Substitutions in a nanobody designed against FliL

The target is the flagellar protein FliL from Nitrospirota, possibly a single domain of it: MKIFFKRTGGLAAISLSVTLDTDALPAEDSRRLQNLINAVSFFNQPDSLRSAKPGADLFHYEIKAEVEGRIKTIEIDESVVPDIFRPLLDHLIELARVKKK

Starting nanobody (the binder), numbered sequentially along the chain: EVQLVESGGGLVQAGGFLRLSCELRGSTVSDYFTAWFRQAPGKEREFVAGMNSKGKTREFVKGRFTISRDNAKSTVYLQMSSLKPEDTAIYFCARDDLEDGGPSRYDYDYWGRGTQVTVSS

This is the structural model for those sequences.
């Protein structure tokens, strides 16, 4: 499974991103990412979850996953992130934040 | 070492008010994004309010909670008014060195130990 994550916006307009290949990860880390993707039913979600409210300081999320030849990108505005997505987003932010430091 | 020390928590009746303080020891407050988070029992830690080095704020409890700071004292405040029982939580101070002001606990580099706020009906 290959995952691309990007967060843009915020007060500093910093782009946070990470690219992951679970085949290159230890088995425990690969299992954690697979569980997080499965928990949100990633391939059954809408492609886009957008807020009707404008805002230059709002966060925007992009998650692309490739699993067994299936490819899907989901875009989510911060103000409408479903609660079920929070564990996945938090983990991807953690990984991207380590890289940015 | 940088230390964040929260204070001002306690028991208050619904409709009441409290002011929380977070002292940044070993650091200035004016160079970073400083935020308040809260965690109710059985719930995830959630963003409440924050302020960047230029004084810009993000506040998720609009109209009731106001963030401010005193640069000379290296202290950030959370003014809480019209308190409700659902505001009962441990309140944490945190610092984000990237100044992105992110909503995730993983956006923050330093954390205090927290101060308890209990709002009774």
């Amino acid at each position: 499974m290959k995952i691309f994550f990007k967060r843009t916006g915020g007060l500093a307009a910093i782009s946070l991103s990470v690219t992951l290949d679970t085949d290159a990860l230890p088995a425990e880390d690969s299992r954690r990412l697979q569980n997080l993707i499965n928990a949100v039913s990633f391939f059954n979600q809408p492609d886009s979850l957008r807020s009707a409210k404008p805002g230059a300081d709002l966060f925007h999320y992009e998650i692309k996953a490739e699993v067994e030849g299936r490819i899907k990108t989901i875009e989510i505005d911060e103000s409408v992130v479903p609660d079920i997505f929070r564990p996945l987003l938090d983990h991807l932010i953690e990984l991207a934040r380590v890289k940015k430091k | 070492e940088v230390q964040l020390v929260e204070s001002g928590g306690g028991l208050v009746q619904a409709g009441g008010f409290l002011r929380l303080s977070c002292e940044l020891r070993g650091s200035t407050v004016s160079d970073y994004f400083t935020a308040w988070f809260r965690q109710a029992p059985g719930k995830e830690r959630e963003f409440v309010a924050g302020m960047n080095s230029k004084g810009k704020t993000r506040e998720f409890v609009k109209g009731r909670f106001t963030i401010s700071r005193d640069n000379a004292k290296s202290t950030v405040y959370l003014q809480m008014s019209s308190l409700k029982p659902e505001d009962t939580a441990i309140y944490f101070c945190a610092r984000d060195d990237l100044e992105d002001g992110g909503p995730s606990r993983y956006d923050y580099d330093y954390w205090g130990r927290g101060t308890q706020v209990t709002v009774s009906s």

All structures and binding outcomes described here are computed predictions, not measurements.

Round 1. D96P+G102R+Y106F, all in the binder's CDR3, is predicted to be severely damaging relative to the starting design, which is the initial baseline. There, Asp96 forms a salt bridge with target Arg97, Gly102 grazes target Arg7 and Phe59, and Tyr106 rests against target Asp90 and Glu94. The variant has no reliable bound pose. Losing the carboxylate or placing a bulky cation near target Arg7 could each contribute, but the effects cannot be separated.

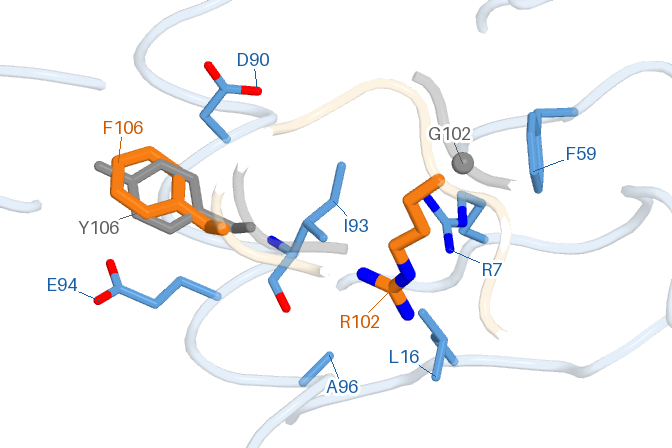
G102R and Y106F laid onto the baseline pose near target Arg7, Phe59, Asp90 and Glu94, with old side chains gray, new ones orange and target residues blue. Only one of the repeated predictions is pictured each time, with dashes for its possible hydrogen bonds; the description keeps to bonds found in a majority of the models.

Round 2. D107Y is predicted to be highly damaging. In CDR3, Asp107 forms salt bridges with target Arg7, on a strand, and Arg97, on a helix, and also makes a backbone hydrogen bond to the latter. Neutral tyrosine cannot balance these positive charges, which may explain why the binder is no longer placed with confidence.

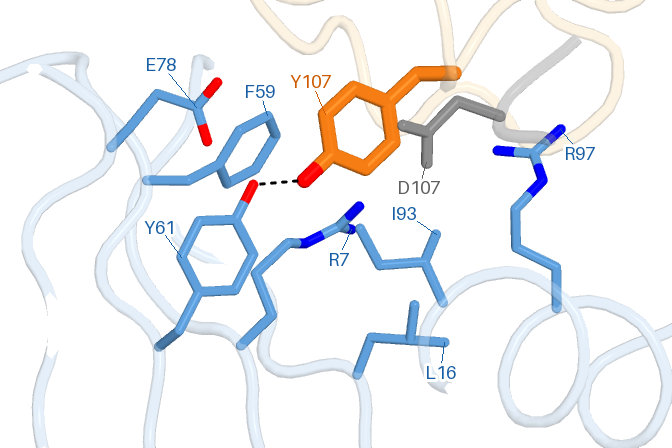
D107Y with target Arg7, Phe59, Ile93 and Arg97.

Round 3. The prediction for F33M, in CDR1, is that it is damaging. Phe33 lies against Leu11 in a target loop, whereas the methionine variant yields no dependable pose. Both side chains are hydrophobic, so the rigid, flat ring may be what suits this contact.

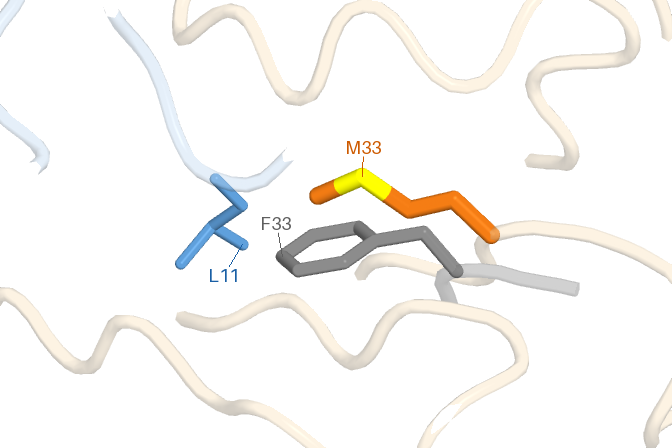
F33M beside target Leu11.

Round 4. R58T+D100E+Y106D is predicted to be severely damaging. In the baseline, Arg58 of CDR2 leans on target Leu11 and Phe59, while Asp100 of CDR3 pairs with target Arg7 and touches Ile14. The variant's position on the target is uncertain. Glutamate keeps the charge at 100, but threonine shortens the reach at 58, and Asp106 would bring an acid toward target Asp90 and Glu94. No single cause is isolated.

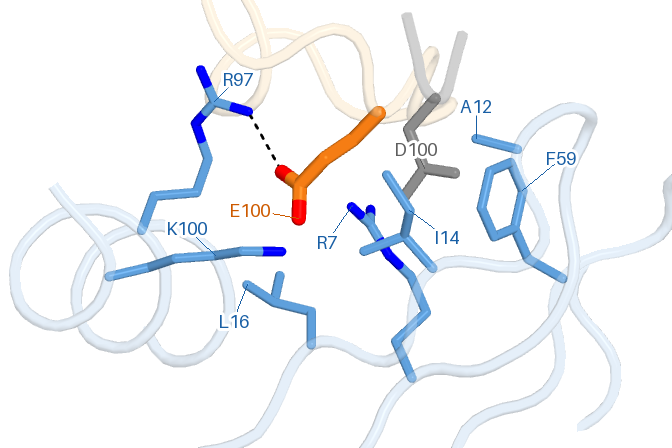
D100E among target Arg7, Ala12, Ile14 and Arg97.

Round 5. The CDR3 combination D97I+D100Y+Y106D is predicted to be highly damaging and gives no trustworthy pose. It removes binder Asp97, which only brushes target Arg97, and Asp100, a partner of target Arg7. As in round 4, an aspartate replaces the ring that lies on target Asp90 and Glu94. Repulsion there is a plausible shared cause, although Y106D is never tested alone.

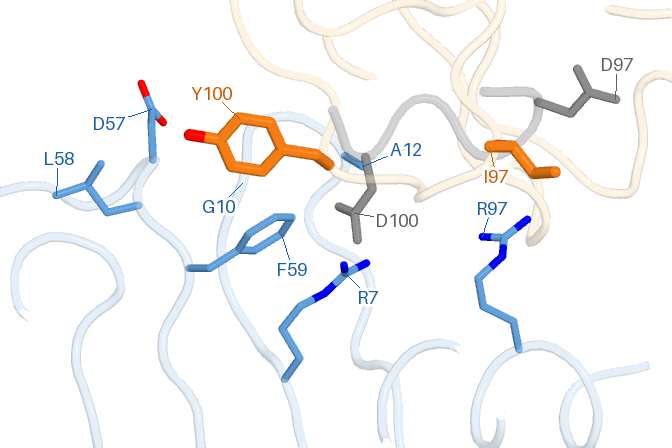
D97I and D100Y with target Arg7, Ala12, Phe59 and Arg97.

Round 6. For D107S, the predicted effect is severely damaging. Serine is small and polar but cannot reproduce the salt bridges from Asp107 to target Arg7 and Arg97, and no convincing complex emerges. Since both serine and tyrosine fare badly, lost charge is a likelier explanation than crowding alone.

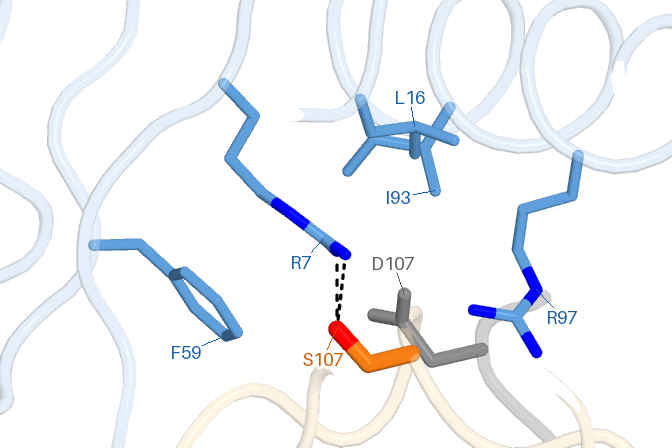
D107S near target Arg7, Ile93 and Arg97.

Round 7. D107W is predicted to be highly damaging, again leaving the pose unresolved. An indole ring can stack against arginine in principle, but here it appears to be no replacement for a carboxylate paired with target Arg7 and Arg97.

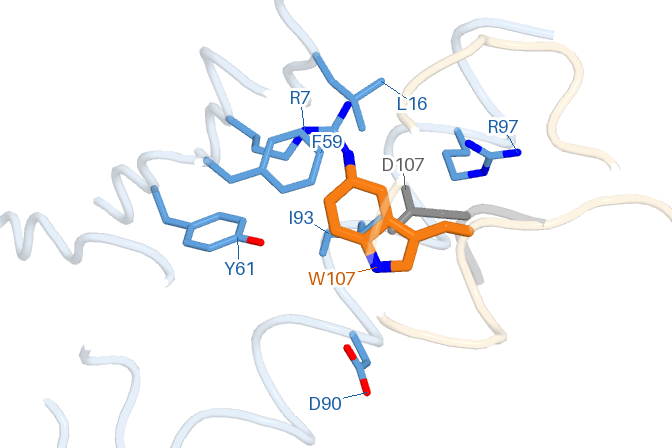
D107W with target Arg7, Phe59, Tyr61 and Arg97.

Round 8. D97Y is predicted to be damaging. Binder Asp97 has only marginal contact with target Arg97, so direct contacts do not explain why the variant lacks a reliable pose. The aspartate may help shape CDR3 or offset the positive charge of this part of the target.

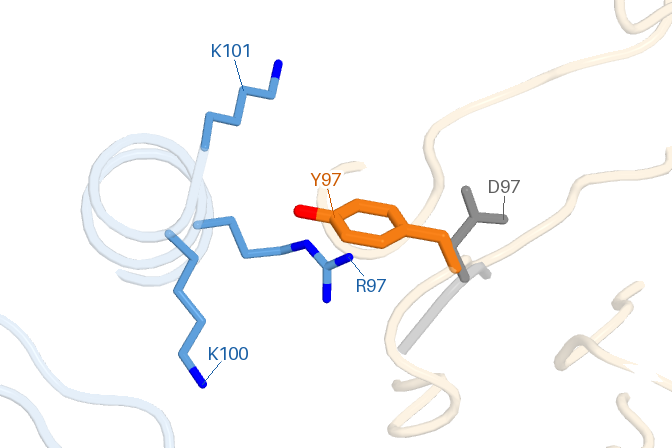
D97Y near target Arg97, Lys100 and Lys101.

Round 9. Together, R58W+L98Q+D100M is predicted to be damaging, and the binding geometry becomes uncertain. Tryptophan replaces the arginine lying on target Leu11 and Phe59, polar glutamine replaces the CDR3 leucine resting on target Arg97, and methionine removes the charge that pairs with target Arg7. Any of these could be responsible.

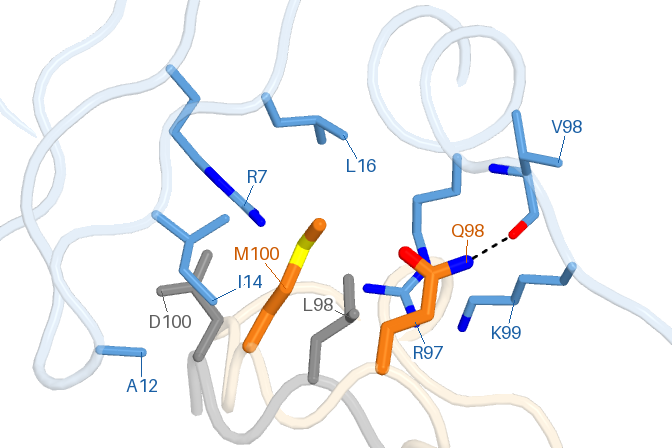
L98Q and D100M with target Arg7, Ile14, Leu16 and Arg97.

Round 10. G102L alone is predicted to be severely damaging. Gly102 makes only glancing contact with target Arg7 and Phe59, yet with leucine the binder finds no well-defined placement. There may be no room for a large side chain, or CDR3 may need a backbone conformation that favors glycine.

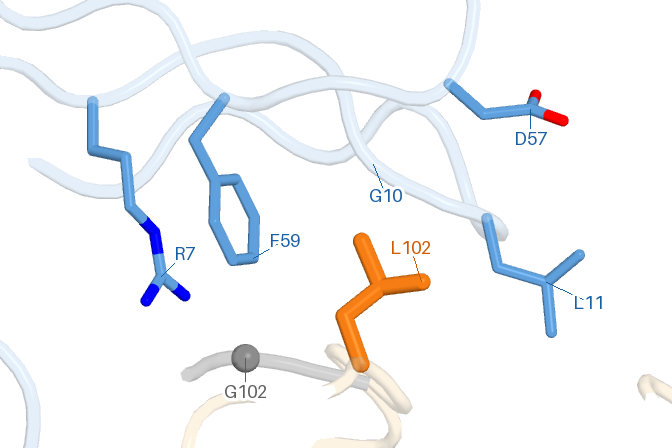
G102L near target Arg7, Leu11, Asp57 and Phe59.

Round 11. A damaging effect is predicted for S104L. Ser104, in CDR3, hydrogen-bonds to Asp90 and sits against Ile93 on the target helix. Leucine might suit the isoleucine, but it has no hydroxyl to offer the aspartate and takes more space, either of which could account for the unreliable pose.

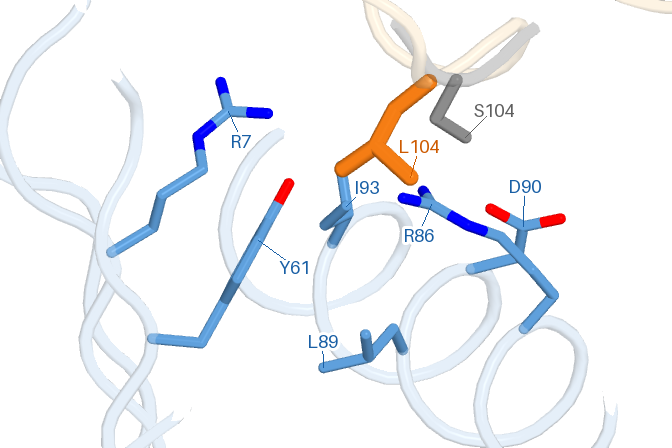
S104L laid onto the baseline pose beside target Arg86, Asp90 and Ile93.

Round 12. E99G is predicted to be advantageous and enters the baseline. This CDR3 position only skims target Ala12, both as glutamate and as glycine, so its contacts do not explain the gain. Glycine may let the loop settle more easily against the target.

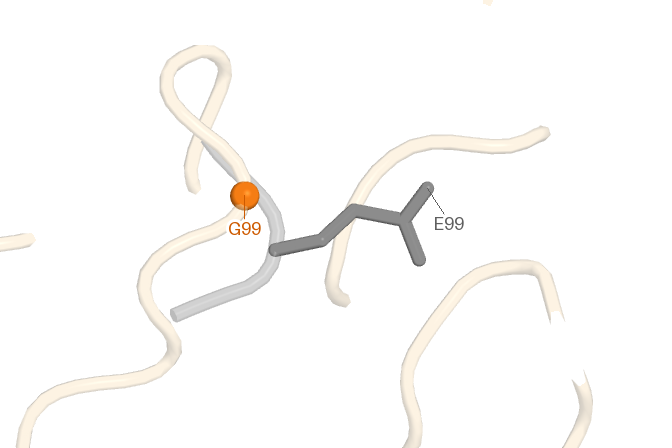
E99G, with no target residue close enough to be drawn.

Round 13. P103N is predicted to be tolerated, faring about as well as the E99G baseline. Like the proline, Asn103 in CDR3 lies against target Phe59, and its amide adds a hydrogen bond to target Glu78. Elsewhere, binder Asp109 loses its salt bridge with target Lys101. The changes may offset each other, and the substitution is not kept.

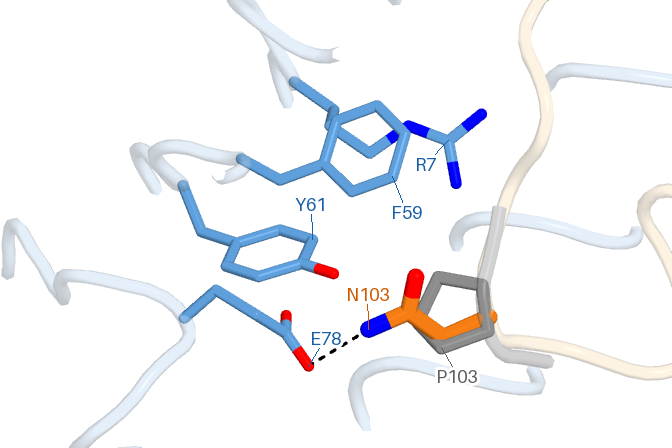
P103N with target Arg7, Phe59, Tyr61 and Glu78.

Round 14. T57A, in CDR2, is predicted to be tolerated, with essentially no change. Neither threonine nor alanine makes lasting contact with the target. The salt bridge between binder Asp109 and target Lys101 again disappears, suggesting that it is dispensable. The baseline retains Thr57.

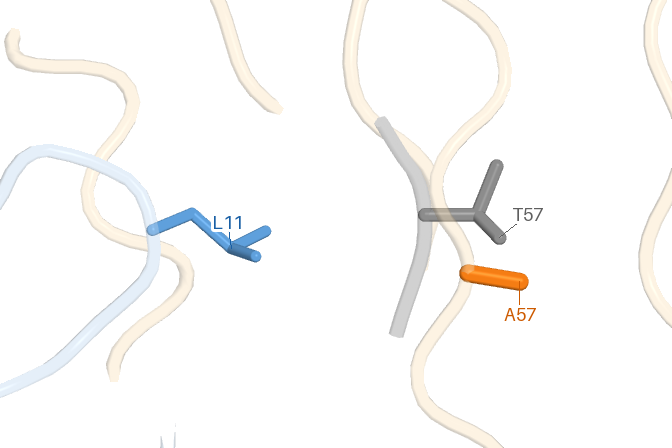
T57A near target Leu11.

Round 15. The prediction for P103I is advantageous, and it joins E99G in the baseline. Pro103 rests on target Phe59, whereas Ile103 lies against target Glu78, presumably along its aliphatic portion. Binder Arg58 also leaves target Phe59, and binder Asp100 gives up its salt bridge with target Arg7. These losses do not explain a gain; the branched side chain may allow CDR3 to seat better overall.

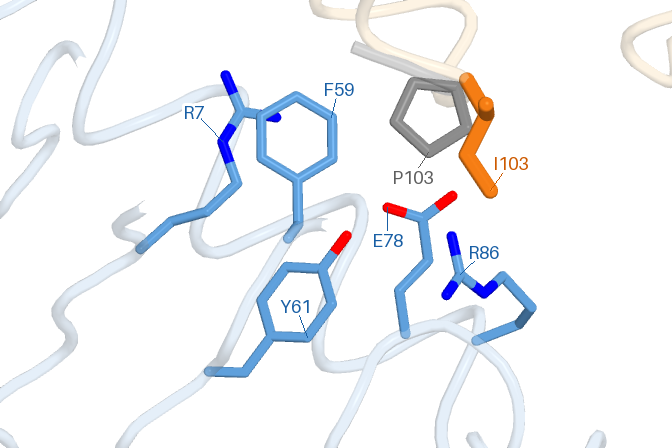
P103I with target Arg7, Phe59, Glu78 and Arg86.

Round 16. G102Y is predicted to be highly damaging to the updated baseline. Glycine still makes only light contact with target Arg7 and Phe59, and the tyrosine variant cannot be positioned reliably. Together with round 10, this suggests a tight space or a backbone requirement at 102, which would also fit the arginine variant of round 1.

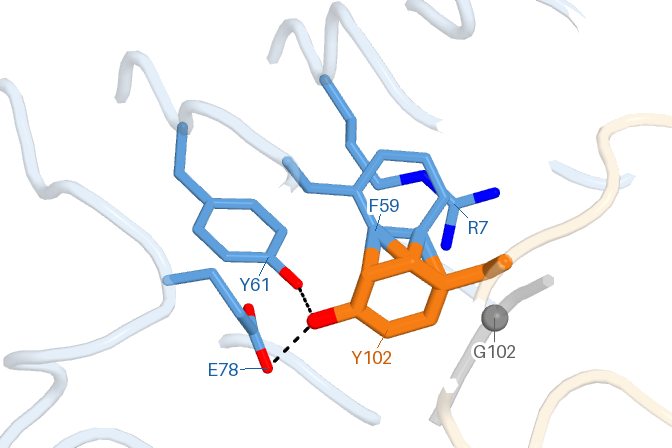
G102Y near target Arg7, Phe59, Tyr61 and Glu78.

Round 17. D100T+R105A+Y106H, all in CDR3, is predicted to be advantageous and is carried forward. In the preceding baseline, Asp100 lies against target Gly10, Ala12 and Phe59 and hydrogen-bonds to the backbone of target Leu11, Ala12 and Ala13. Thr100 instead hydrogen-bonds to target Arg7 and touches Ile14, roles that suit its hydroxyl and methyl groups. His106 keeps the tyrosine's contact with target Asp90 and Glu94 and adds a hydrogen bond to Glu94. Position 105 has no persistent target contact as either arginine or alanine. Elsewhere, binder Arg58 gains contact with target Leu11 and a salt bridge with Glu78, while binder Leu98 leaves target Ile14. The benefit cannot be assigned to any one substitution.

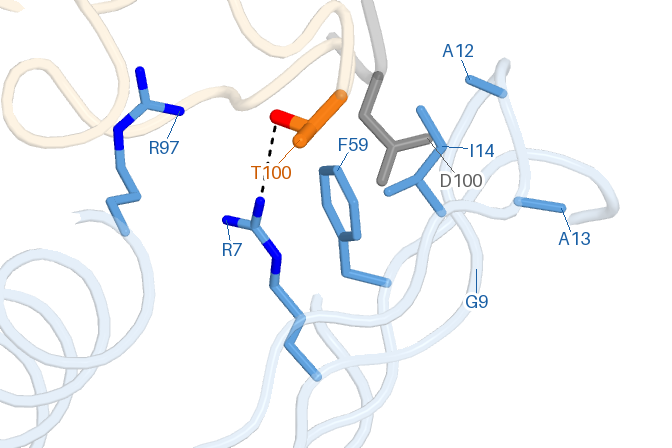
D100T with target Arg7, Ala12, Ala13, Ile14 and Phe59.

Round 18. R58D is predicted to be severely damaging. Arg58 now runs along target Leu11 and pairs with target Glu78, whereas Asp58 retains only a faint contact with Leu11. The shorter side chain and reversed charge probably cost both the nonpolar contact and the attraction to the glutamate.

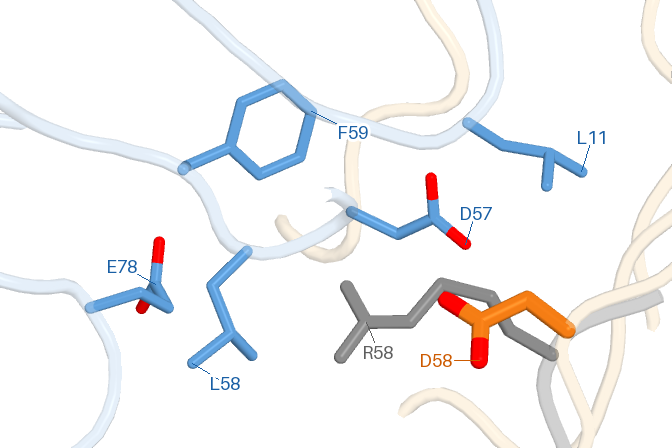
R58D with target Leu11, Asp57, Phe59 and Glu78.

Round 19. R58L+L98R+S104T is predicted to be highly damaging and produces no credible pose. Leucine at 58 cannot form the salt bridge with target Glu78. Arginine at 98 would put a positive charge where leucine rests on target Arg97 and Lys100. Threonine at 104 keeps a hydroxyl for target Asp90 but adds a branch. The charge changes are plausible causes, though neither is isolated.

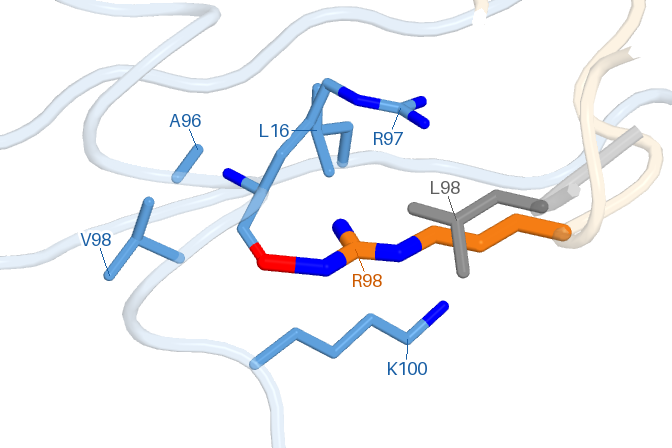
L98R with target Leu16, Ala96, Arg97 and Lys100.

The best design is the round 17 baseline, carrying E99G+D100T+P103I+R105A+Y106H. It has a confidently modelled interface and is predicted to be far better than the starting nanobody.

Final sequence: EVQLVESGGGLVQAGGFLRLSCELRGSTVSDYFTAWFRQAPGKEREFVAGMNSKGKTREFVKGRFTISRDNAKSTVYLQMSSLKPEDTAIYFCARDDLGTGGISAHDYDYWGRGTQVTVSS

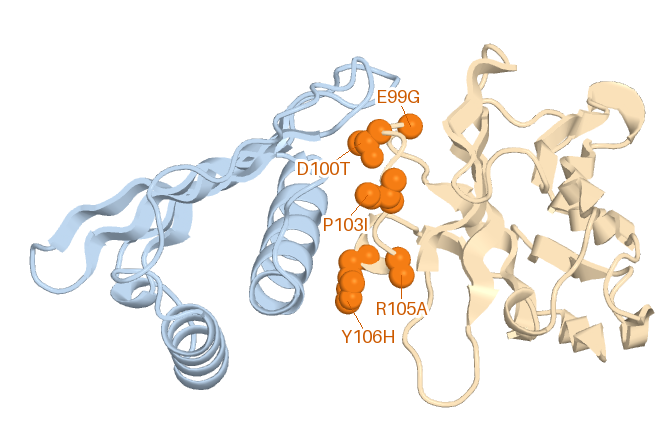
The final complex, with the target pale blue, the binder pale orange and side chains that differ from the start shown as orange spheres.

The predictions favor a binder that meets the target's basic patch with acidic side chains. The clearest case is Asp107, which links target Arg7 and Arg97 and for which serine, tyrosine and tryptophan are all poor replacements. Binder Asp96 and Asp109 also pair with target Arg97, and Leu98 offers a nonpolar surface to target Arg97 and Lys100. Position 100 need not be acidic, since threonine serves target Arg7 and Ile14 in the best design.

The target's acidic residues appear to prefer hydrogen-bond donors or positive charge: a small hydroxyl at binder position 104 for Asp90, a polar ring such as histidine at 106 for Asp90 and Glu94, and a long cation at 58 for Glu78, with Ile103 alongside. Target Leu11 is covered by the ring of binder Phe33 and the long side chains of Lys56 and Arg58. Within CDR3, the models favor glycine at 99 and 102 and retention of Asp97, despite their scant contacts.

The predictions argue against removing the charge at 107, adding bulk at 102, or placing leucine at 104, methionine at 33 or aspartate at 58. An acid at 106 and arginine at 98 also look unfavorable, although that evidence comes only from combined substitutions.